Mutating a nanobody against a bacterial DUF480 domain-containing protein

The target is a bacterial DUF480 domain-containing protein, with the sequence: KFAHRFCNTEFGNLQLTEQQRAIICLMLLRGPQTPGELRTRSNRLAEFNNVTEVESALNALISAEHVIKHPREPGKRESRYSHLFADPQSAI

The starting nanobody, numbered sequentially along its chain, is: QVQLVESGGGLVQPGRSLRLSCAASGYLASYPYVAWYRQAPGKQRELVASIYRGYGAYYADSVKGRFTISRDNGKNTVYLQMNSLKPEDTAVYYCNVGGPKYWGQGTQVTVSS

A model of the two together, with the target as the first chain:
Amino acid sequence: KFAHRFCNTEFGNLQLTEQQRAIICLMLLRGPQTPGELRTRSNRLAEFNNVTEVESALNALISAEHVIKHPREPGKRESRYSHLFADPQSAI
Amino acid sequence: QVQLVESGGGLVQPGRSLRLSCAASGYLASYPYVAWYRQAPGKQRELVASIYRGYGAYYADSVKGRFTISRDNGKNTVYLQMNSLKPEDTAVYYCNVGGPKYWGQGTQVTVSS
């Protein structure tokens, strides 16, 4: 339900860019993701010219305390990132 | 706003166990991310363990197999069970909820013979 509200622009008041909103939406729907996964999965939500643009948007979200970067797992090329929004549904 | 208070630190001999607690004000269950960090004198703060809901627990290589992070949302508390303690585990341990925004004051753990 929280993800539906976000995808329906509930977070419009947070002044997120279109790229940043797409990233958060994908994380709410699918959980932790790499920059490559976010780029591949975002094609209807926002345009990223390359993975570097995804990483830039992620860095802005980290600075805004909306996203955290997980430690890179051994043998993996990229780190995963997750949203930090509180989830009211977890109260149940 | 979340306020965090760590407890359970102390002086112990190598090989012993301690259980750290982190009491949260506010509604811990709303936050998908909880973690323990530590900082030894003269070193940078390092991630020890974390839980992200749905993703599982992460442990630093230096503590894997010896430490267990857990959370009890009903008691609004995050725990770190530390077994087989080594002198290298000596540090101030900090609880973290919601990413970099909410930190506790820390609790000292000293492991020495």

All structures and binding outcomes here are computational estimates, and none has been measured.

Round 1 changes proline 32 to isoleucine in the binder's CDR1 and tyrosine 55 to arginine in CDR2. The proline grazes target His83 and Phe85, while the tyrosine rests against target Pro32 and His70. The variant is predicted to bind less avidly than the running best, the starting design. No reliable pose emerges, so neither mutation can be singled out.

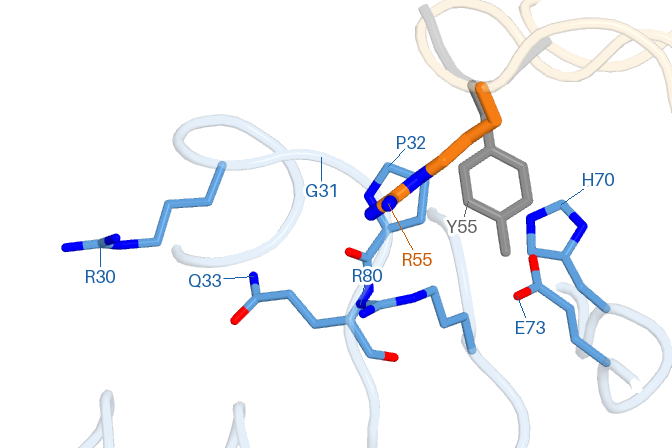
Tyrosine 55 to arginine, overlaid on the earlier pose near target Pro32, His70 and Arg80, with the old side chain gray, the new one orange and target residues blue. In every panel, a dashed line is a polar contact in that particular model; the text counts only contacts that most of the models share.

Round 2 pairs tyrosine 55 to leucine with glycine 98 to methionine, at a CDR3 position that only brushes target Leu84. The variant is predicted to be affinity-preserving, and the running best stands. Its pose is uncertain, but the ring at 55 seems dispensable at this stage.

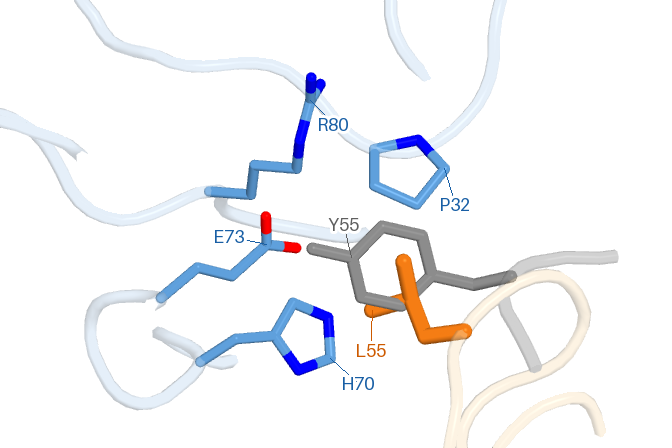
Tyrosine 55 to leucine, near target Pro32, His70 and Arg80.

Round 3 combines tyrosine 27 to leucine with tyrosine 52 to glycine. Binder Tyr27 lightly touches target Ser90 and Ala91, whereas Tyr52 lies against target His70 and Ser82 and hydrogen-bonds to the His83 backbone. Interaction is predicted to be disfavoured, and both are dropped. No dependable pose results; losing the better-connected Tyr52 is a plausible cause.

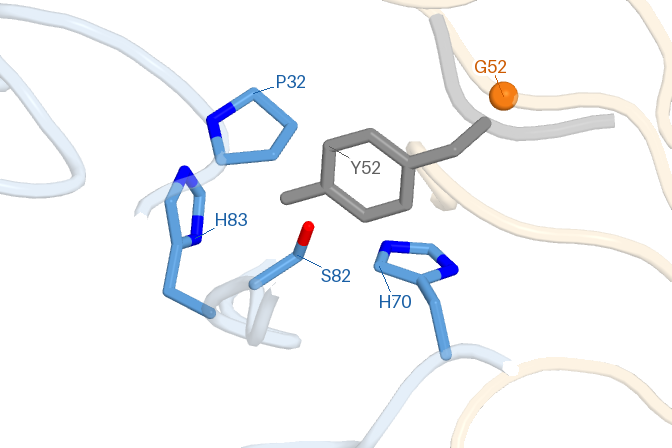
Tyrosine 52 to glycine, overlaid on the earlier pose near target His70, Ser82 and His83.

Round 4 changes tyrosine 33 to aspartate, where the CDR1 ring meets target Ile68 and Leu84. The binder is expected to engage the target less tightly than the running best does. It cannot be placed reliably, but a charge probably sits poorly against these hydrophobic side chains.

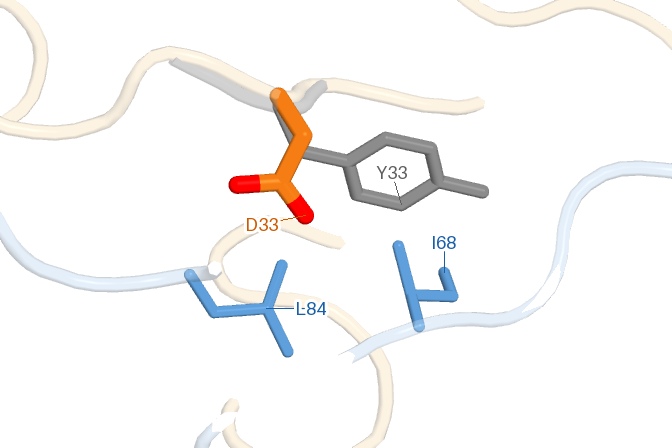
Tyrosine 33 to aspartate, overlaid on the earlier pose near target Ile68 and Leu84.

Round 5 changes tyrosine 55 to isoleucine, again replacing the ring beside target Pro32 and His70. The variant is expected to bind about as well as the running best and is not adopted. Although its pose is unresolved, an aliphatic side chain apparently suffices here for now.

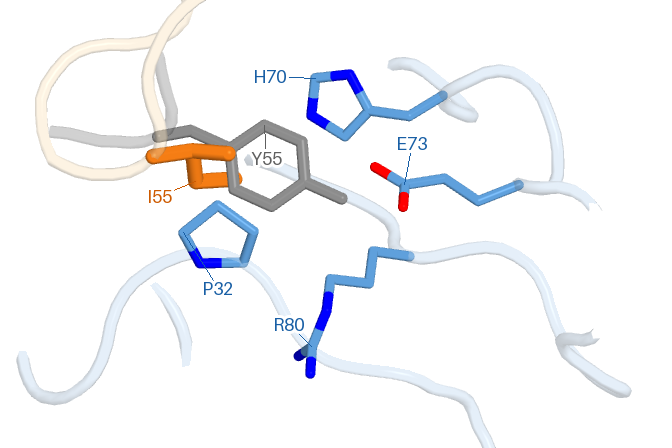
Tyrosine 55 to isoleucine, near target Pro32, His70 and Arg80.

Round 6 changes tyrosine 52 to glutamine, at the contact with target His70, Ser82 and His83. The mutation is predicted to be affinity-lowering. There is no trustworthy pose, but glutamine can hydrogen-bond while lacking a broad ring, which suggests that the aromatic surface matters.

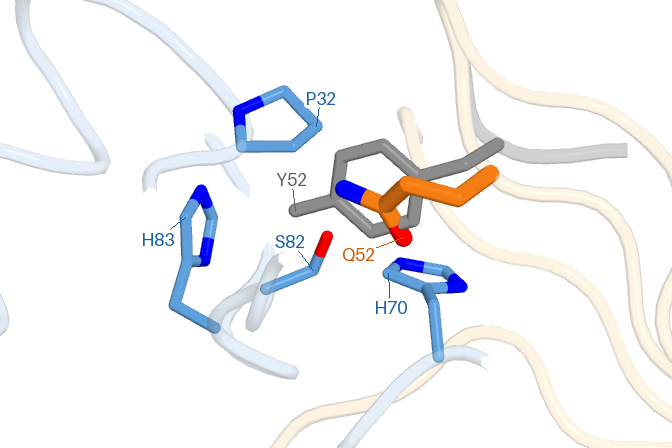
Tyrosine 52 to glutamine, overlaid on the earlier pose near target His70, Ser82 and His83.

Round 7 changes glycine 99 to methionine, where CDR3 makes only glancing contact with target Leu84. Interaction is predicted to be favoured, and the variant becomes the running best. The pose shifts: methionine nestles against target His66, Leu84 and Phe85 and forms a backbone hydrogen bond with Leu84, while binder Lys101 gains a salt bridge to target Glu65. This closer seating of CDR3 probably explains the gain.

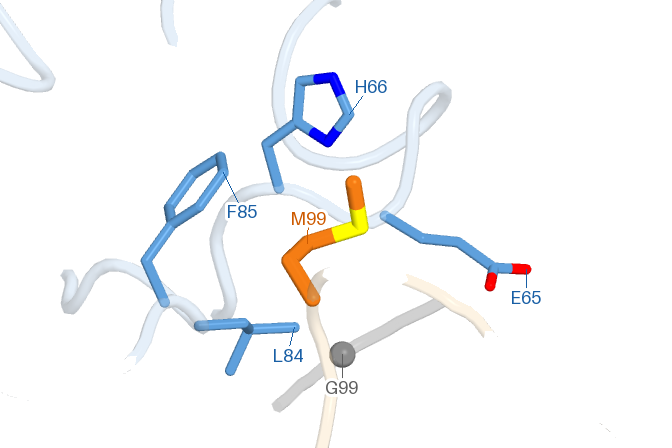
Glycine 99 to methionine, with the old binder overlaid on the new pose near target His66, Leu84 and Phe85.

Round 8 combines serine 30 to arginine with tyrosine 58 to phenylalanine. Binder Ser30 shares a backbone hydrogen bond with target Asp87, and Tyr58 has no lasting contact. The binder is expected to engage the target more tightly, and both mutations are carried forward. Arginine keeps that bond, adds another to the Asp87 backbone and lies along target Ala86, Asp87 and Gln89, while Phe58 stays unengaged. The contacts point to arginine, though neither mutation is tested alone.

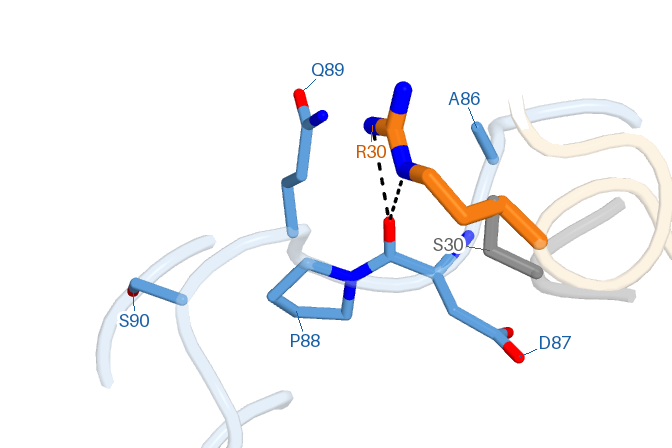
Serine 30 to arginine, near target Ala86, Asp87 and Gln89.

Round 9 changes lysine 101 to arginine, where the CDR3 lysine leans on target Glu65 and forms a salt bridge with it. The variant is computed to bind less avidly than the running best. Arginine retains the bridge but loses the close packing, perhaps because its broader tip fits less well. A new contact between binder Tyr55 and target Arg80 does not compensate.

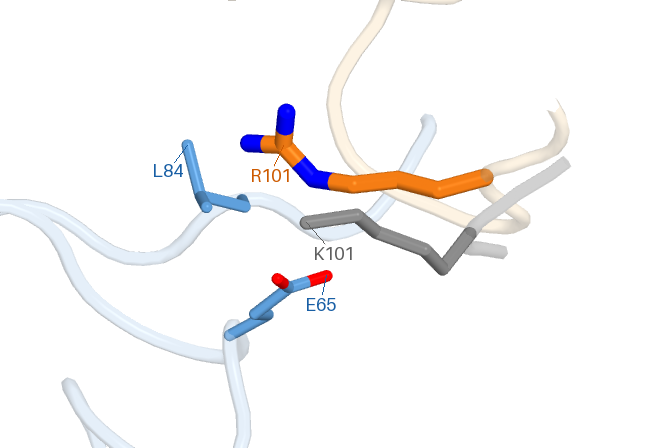
Lysine 101 to arginine, near target Glu65 and Leu84.

Round 10 changes methionine 99 to leucine, at the patch formed by target His66, Leu84 and Phe85. The mutation is predicted to be affinity-lowering. Leucine touches the same residues and makes the backbone hydrogen bond with Leu84, so the contacts leave the loss unexplained.

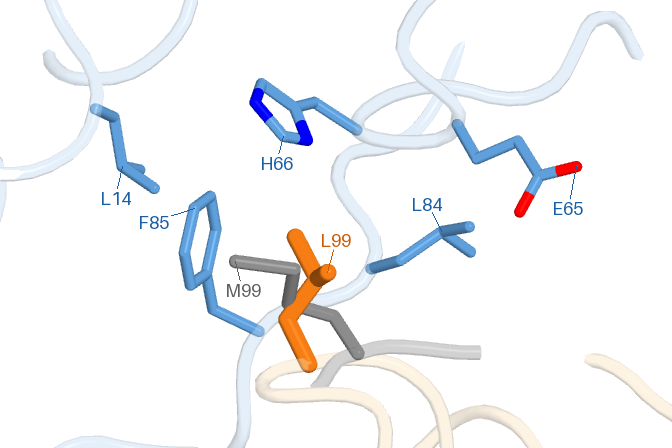
Methionine 99 to leucine, near target His66, Leu84 and Phe85.

Round 11 pairs arginine 30 to isoleucine, along target Ala86, Asp87 and Gln89, with methionine 99 to serine, against target His66, Leu84 and Phe85. Interaction is predicted to be favoured, giving a new running best. Isoleucine keeps only the Ala86 contact and the backbone-to-backbone bond with Asp87. Serine preserves methionine's contacts and hydrogen-bonds to His66 and the Leu84 backbone. A small polar group may suit position 99 better than bulk, but the credit cannot be divided.

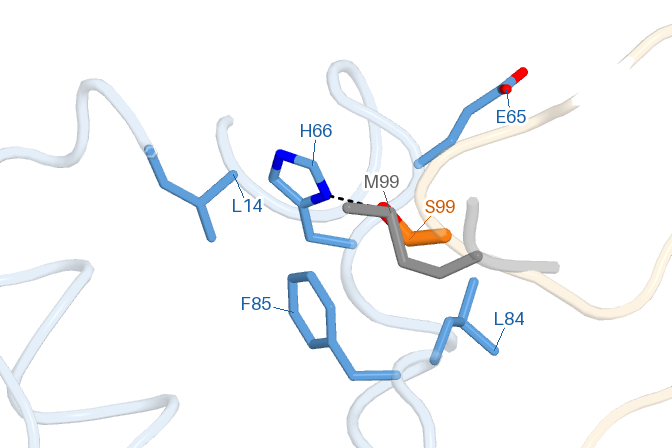
Methionine 99 to serine, near target His66, Leu84 and Phe85.

Round 12 combines tyrosine 52 to asparagine with valine 97 to glycine. The tyrosine now touches target Ile68, His70, Ser82 and Leu84 and bonds to the His83 backbone, while the CDR3 valine just reaches Leu84. The binder is expected to engage the target far less tightly than the running best does. No credible pose remains. Losing the ring again seems costly, though glycine may also loosen CDR3.

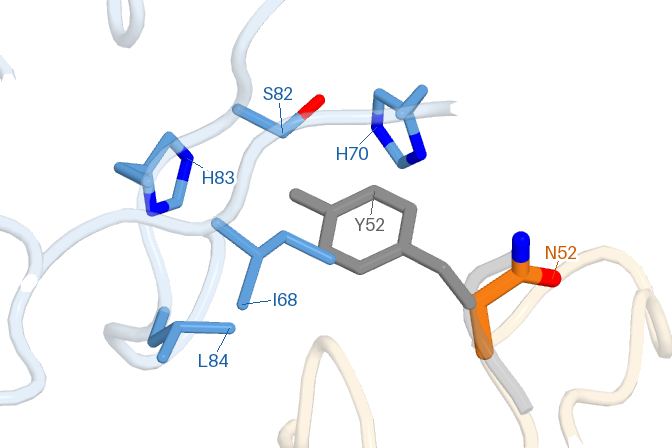
Tyrosine 52 to asparagine, overlaid on the earlier pose near target Ile68, His70, Ser82 and Leu84.

Round 13 changes tyrosine 33 to threonine, replacing the ring against target Ile68 and Leu84. The variant is predicted to bind more avidly and becomes the running best. Threonine keeps the Leu84 contact and hydrogen-bonds to the target His83 backbone. The pose shifts, bringing binder Pro32 against target His83 and framework Leu47 against target Ile68 and Pro71. Binder Tyr52 gives up target Ile68, His70 and its bond to the His83 backbone. The smaller, neutral residue probably lets the nanobody settle into a better orientation.

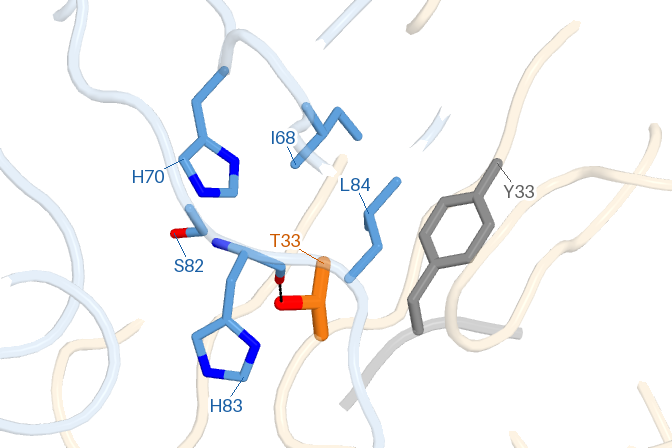
Tyrosine 33 to threonine, near target Ile68, His83 and Leu84.

Round 14 pairs isoleucine 30 to methionine with threonine 33 to serine. The isoleucine touches target Ala86 and Pro88 and shares the backbone bond with Asp87; the threonine engages target His83 and Leu84. The variant is predicted to be strongly affinity-lowering. Methionine keeps isoleucine's contacts, but serine loses the His83 bond and scarcely reaches Leu84, and binder Arg53 loses a hydrogen bond to the target Ser90 backbone. Threonine's methyl group may therefore matter, although the mutations are not separated.

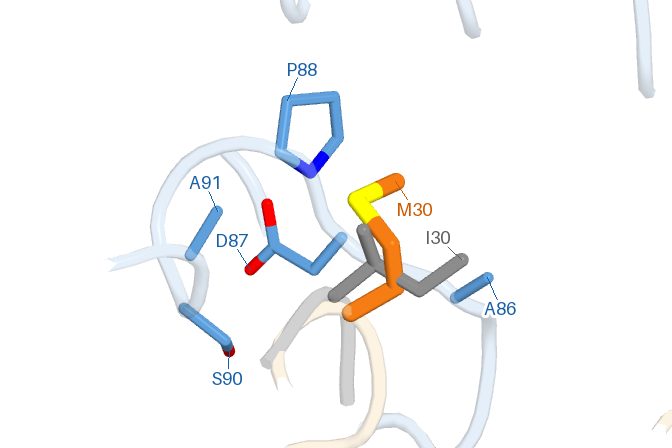
Isoleucine 30 to methionine, near target Ala86, Asp87 and Pro88.

Round 15 combines threonine 33 to lysine, beside target His83 and Leu84, with serine 50 to glutamate, where the CDR2 serine hydrogen-bonds to target His70. Interaction is predicted to be strongly disfavoured. The complex cannot be modelled with confidence, but long charged side chains plausibly disrupt sites that small hydroxyl-bearing residues had filled.

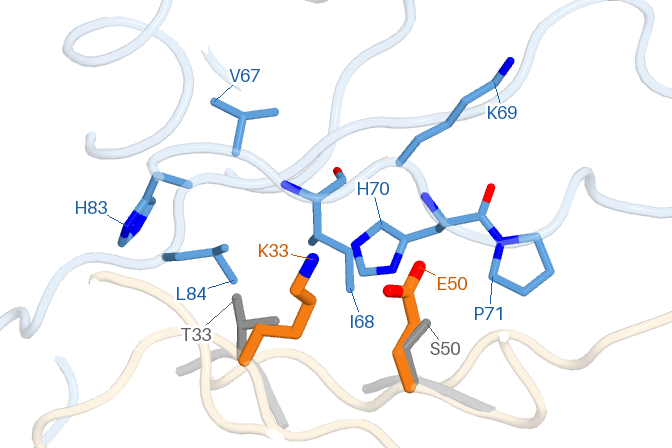
Threonine 33 to lysine and serine 50 to glutamate, overlaid on the earlier pose near target His70, His83 and Leu84.

Round 16 changes tyrosine 55 to leucine, now that the ring lies against target Pro32 and Arg80 and hydrogen-bonds to the latter. The binder is expected to engage the target less tightly than the running best does. Leucine makes no lasting contact, and the bond from binder Arg53 to target Ser90 disappears. The earlier tolerance at 55 probably ended when the tyrosine acquired this polar role.

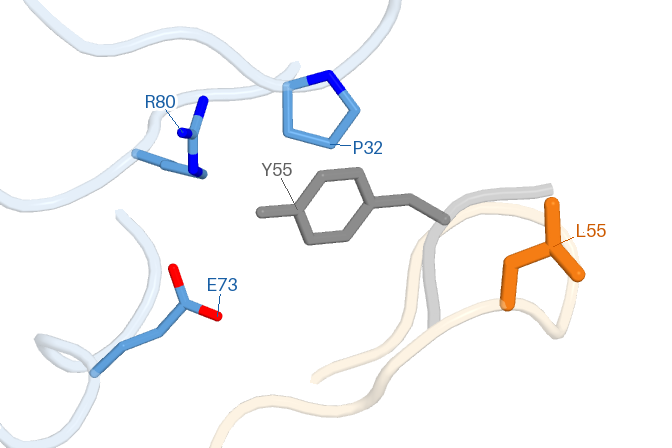
Tyrosine 55 to leucine, near target Pro32, Glu73 and Arg80.

Round 17 pairs isoleucine 30 to phenylalanine, beside target Ala86, Asp87 and Pro88, with phenylalanine 58 to tyrosine. Binder Phe58 by now spans target Pro32, His70, Pro71, Glu73 and Arg80. The variant is predicted to bind less avidly than the running best. Phe30 trades target Ala86 for Ala91, and Tyr58 loses target Pro32. Binder Tyr55 also releases target Arg80, and binder Arg53 releases target Ser90. Either larger side chain could be displacing CDR2.

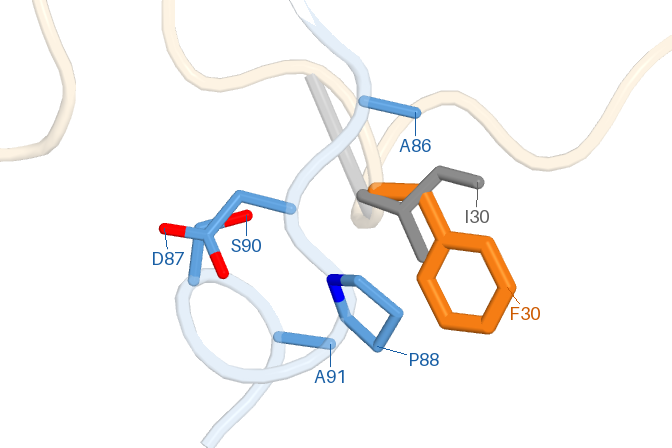
Isoleucine 30 to phenylalanine, near target Ala86, Pro88 and Ala91.

The best design overall comes from round 13 and differs from the start by Ile30, Thr33, Phe58 and Ser99. It is predicted to bind far better than the start, with a moderately confident interface. Its sequence is: QVQLVESGGGLVQPGRSLRLSCAASGYLAIYPTVAWYRQAPGKQRELVASIYRGYGAFYADSVKGRFTISRDNGKNTVYLQMNSLKPEDTAVYYCNVGSPKYWGQGTQVTVSS

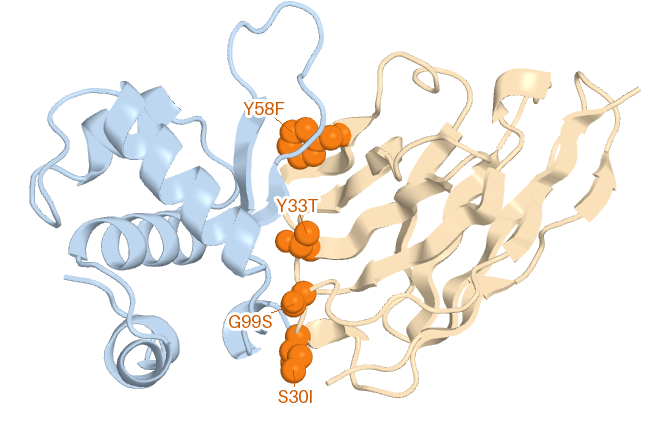
The final complex, with the target pale blue, the binder pale orange and the side chains that differ from the start as orange spheres.

The predictions favour a binder that follows the target from Ser82 to Ala91 with CDR1 and covers the surface around target Pro32, His70 and Arg80 with CDR2. In CDR1, they favour threonine at 33, bonding to the target His83 backbone while touching Leu84, and isoleucine at 30, against target Ala86 and Pro88 with its backbone bonded to Asp87. In CDR2, they favour aromatic residues: Tyr52 at target Ser82 and His83, Tyr55 bonded to target Arg80, and Phe58 across target His70 and Pro71. Binder Ser50 and Arg53 add hydrogen bonds to target His70 and Ser90. In CDR3, they favour a small polar Ser99, which ends up bonded to target Glu65, and lysine over arginine at 101. They argue against charge at 33, removing the ring at 52, leucine at 99 and, once the tyrosine engages target Arg80, leucine at 55. The preferences at 30, 50 and 58, and for serine at 99, are less certain because they rest on paired mutations.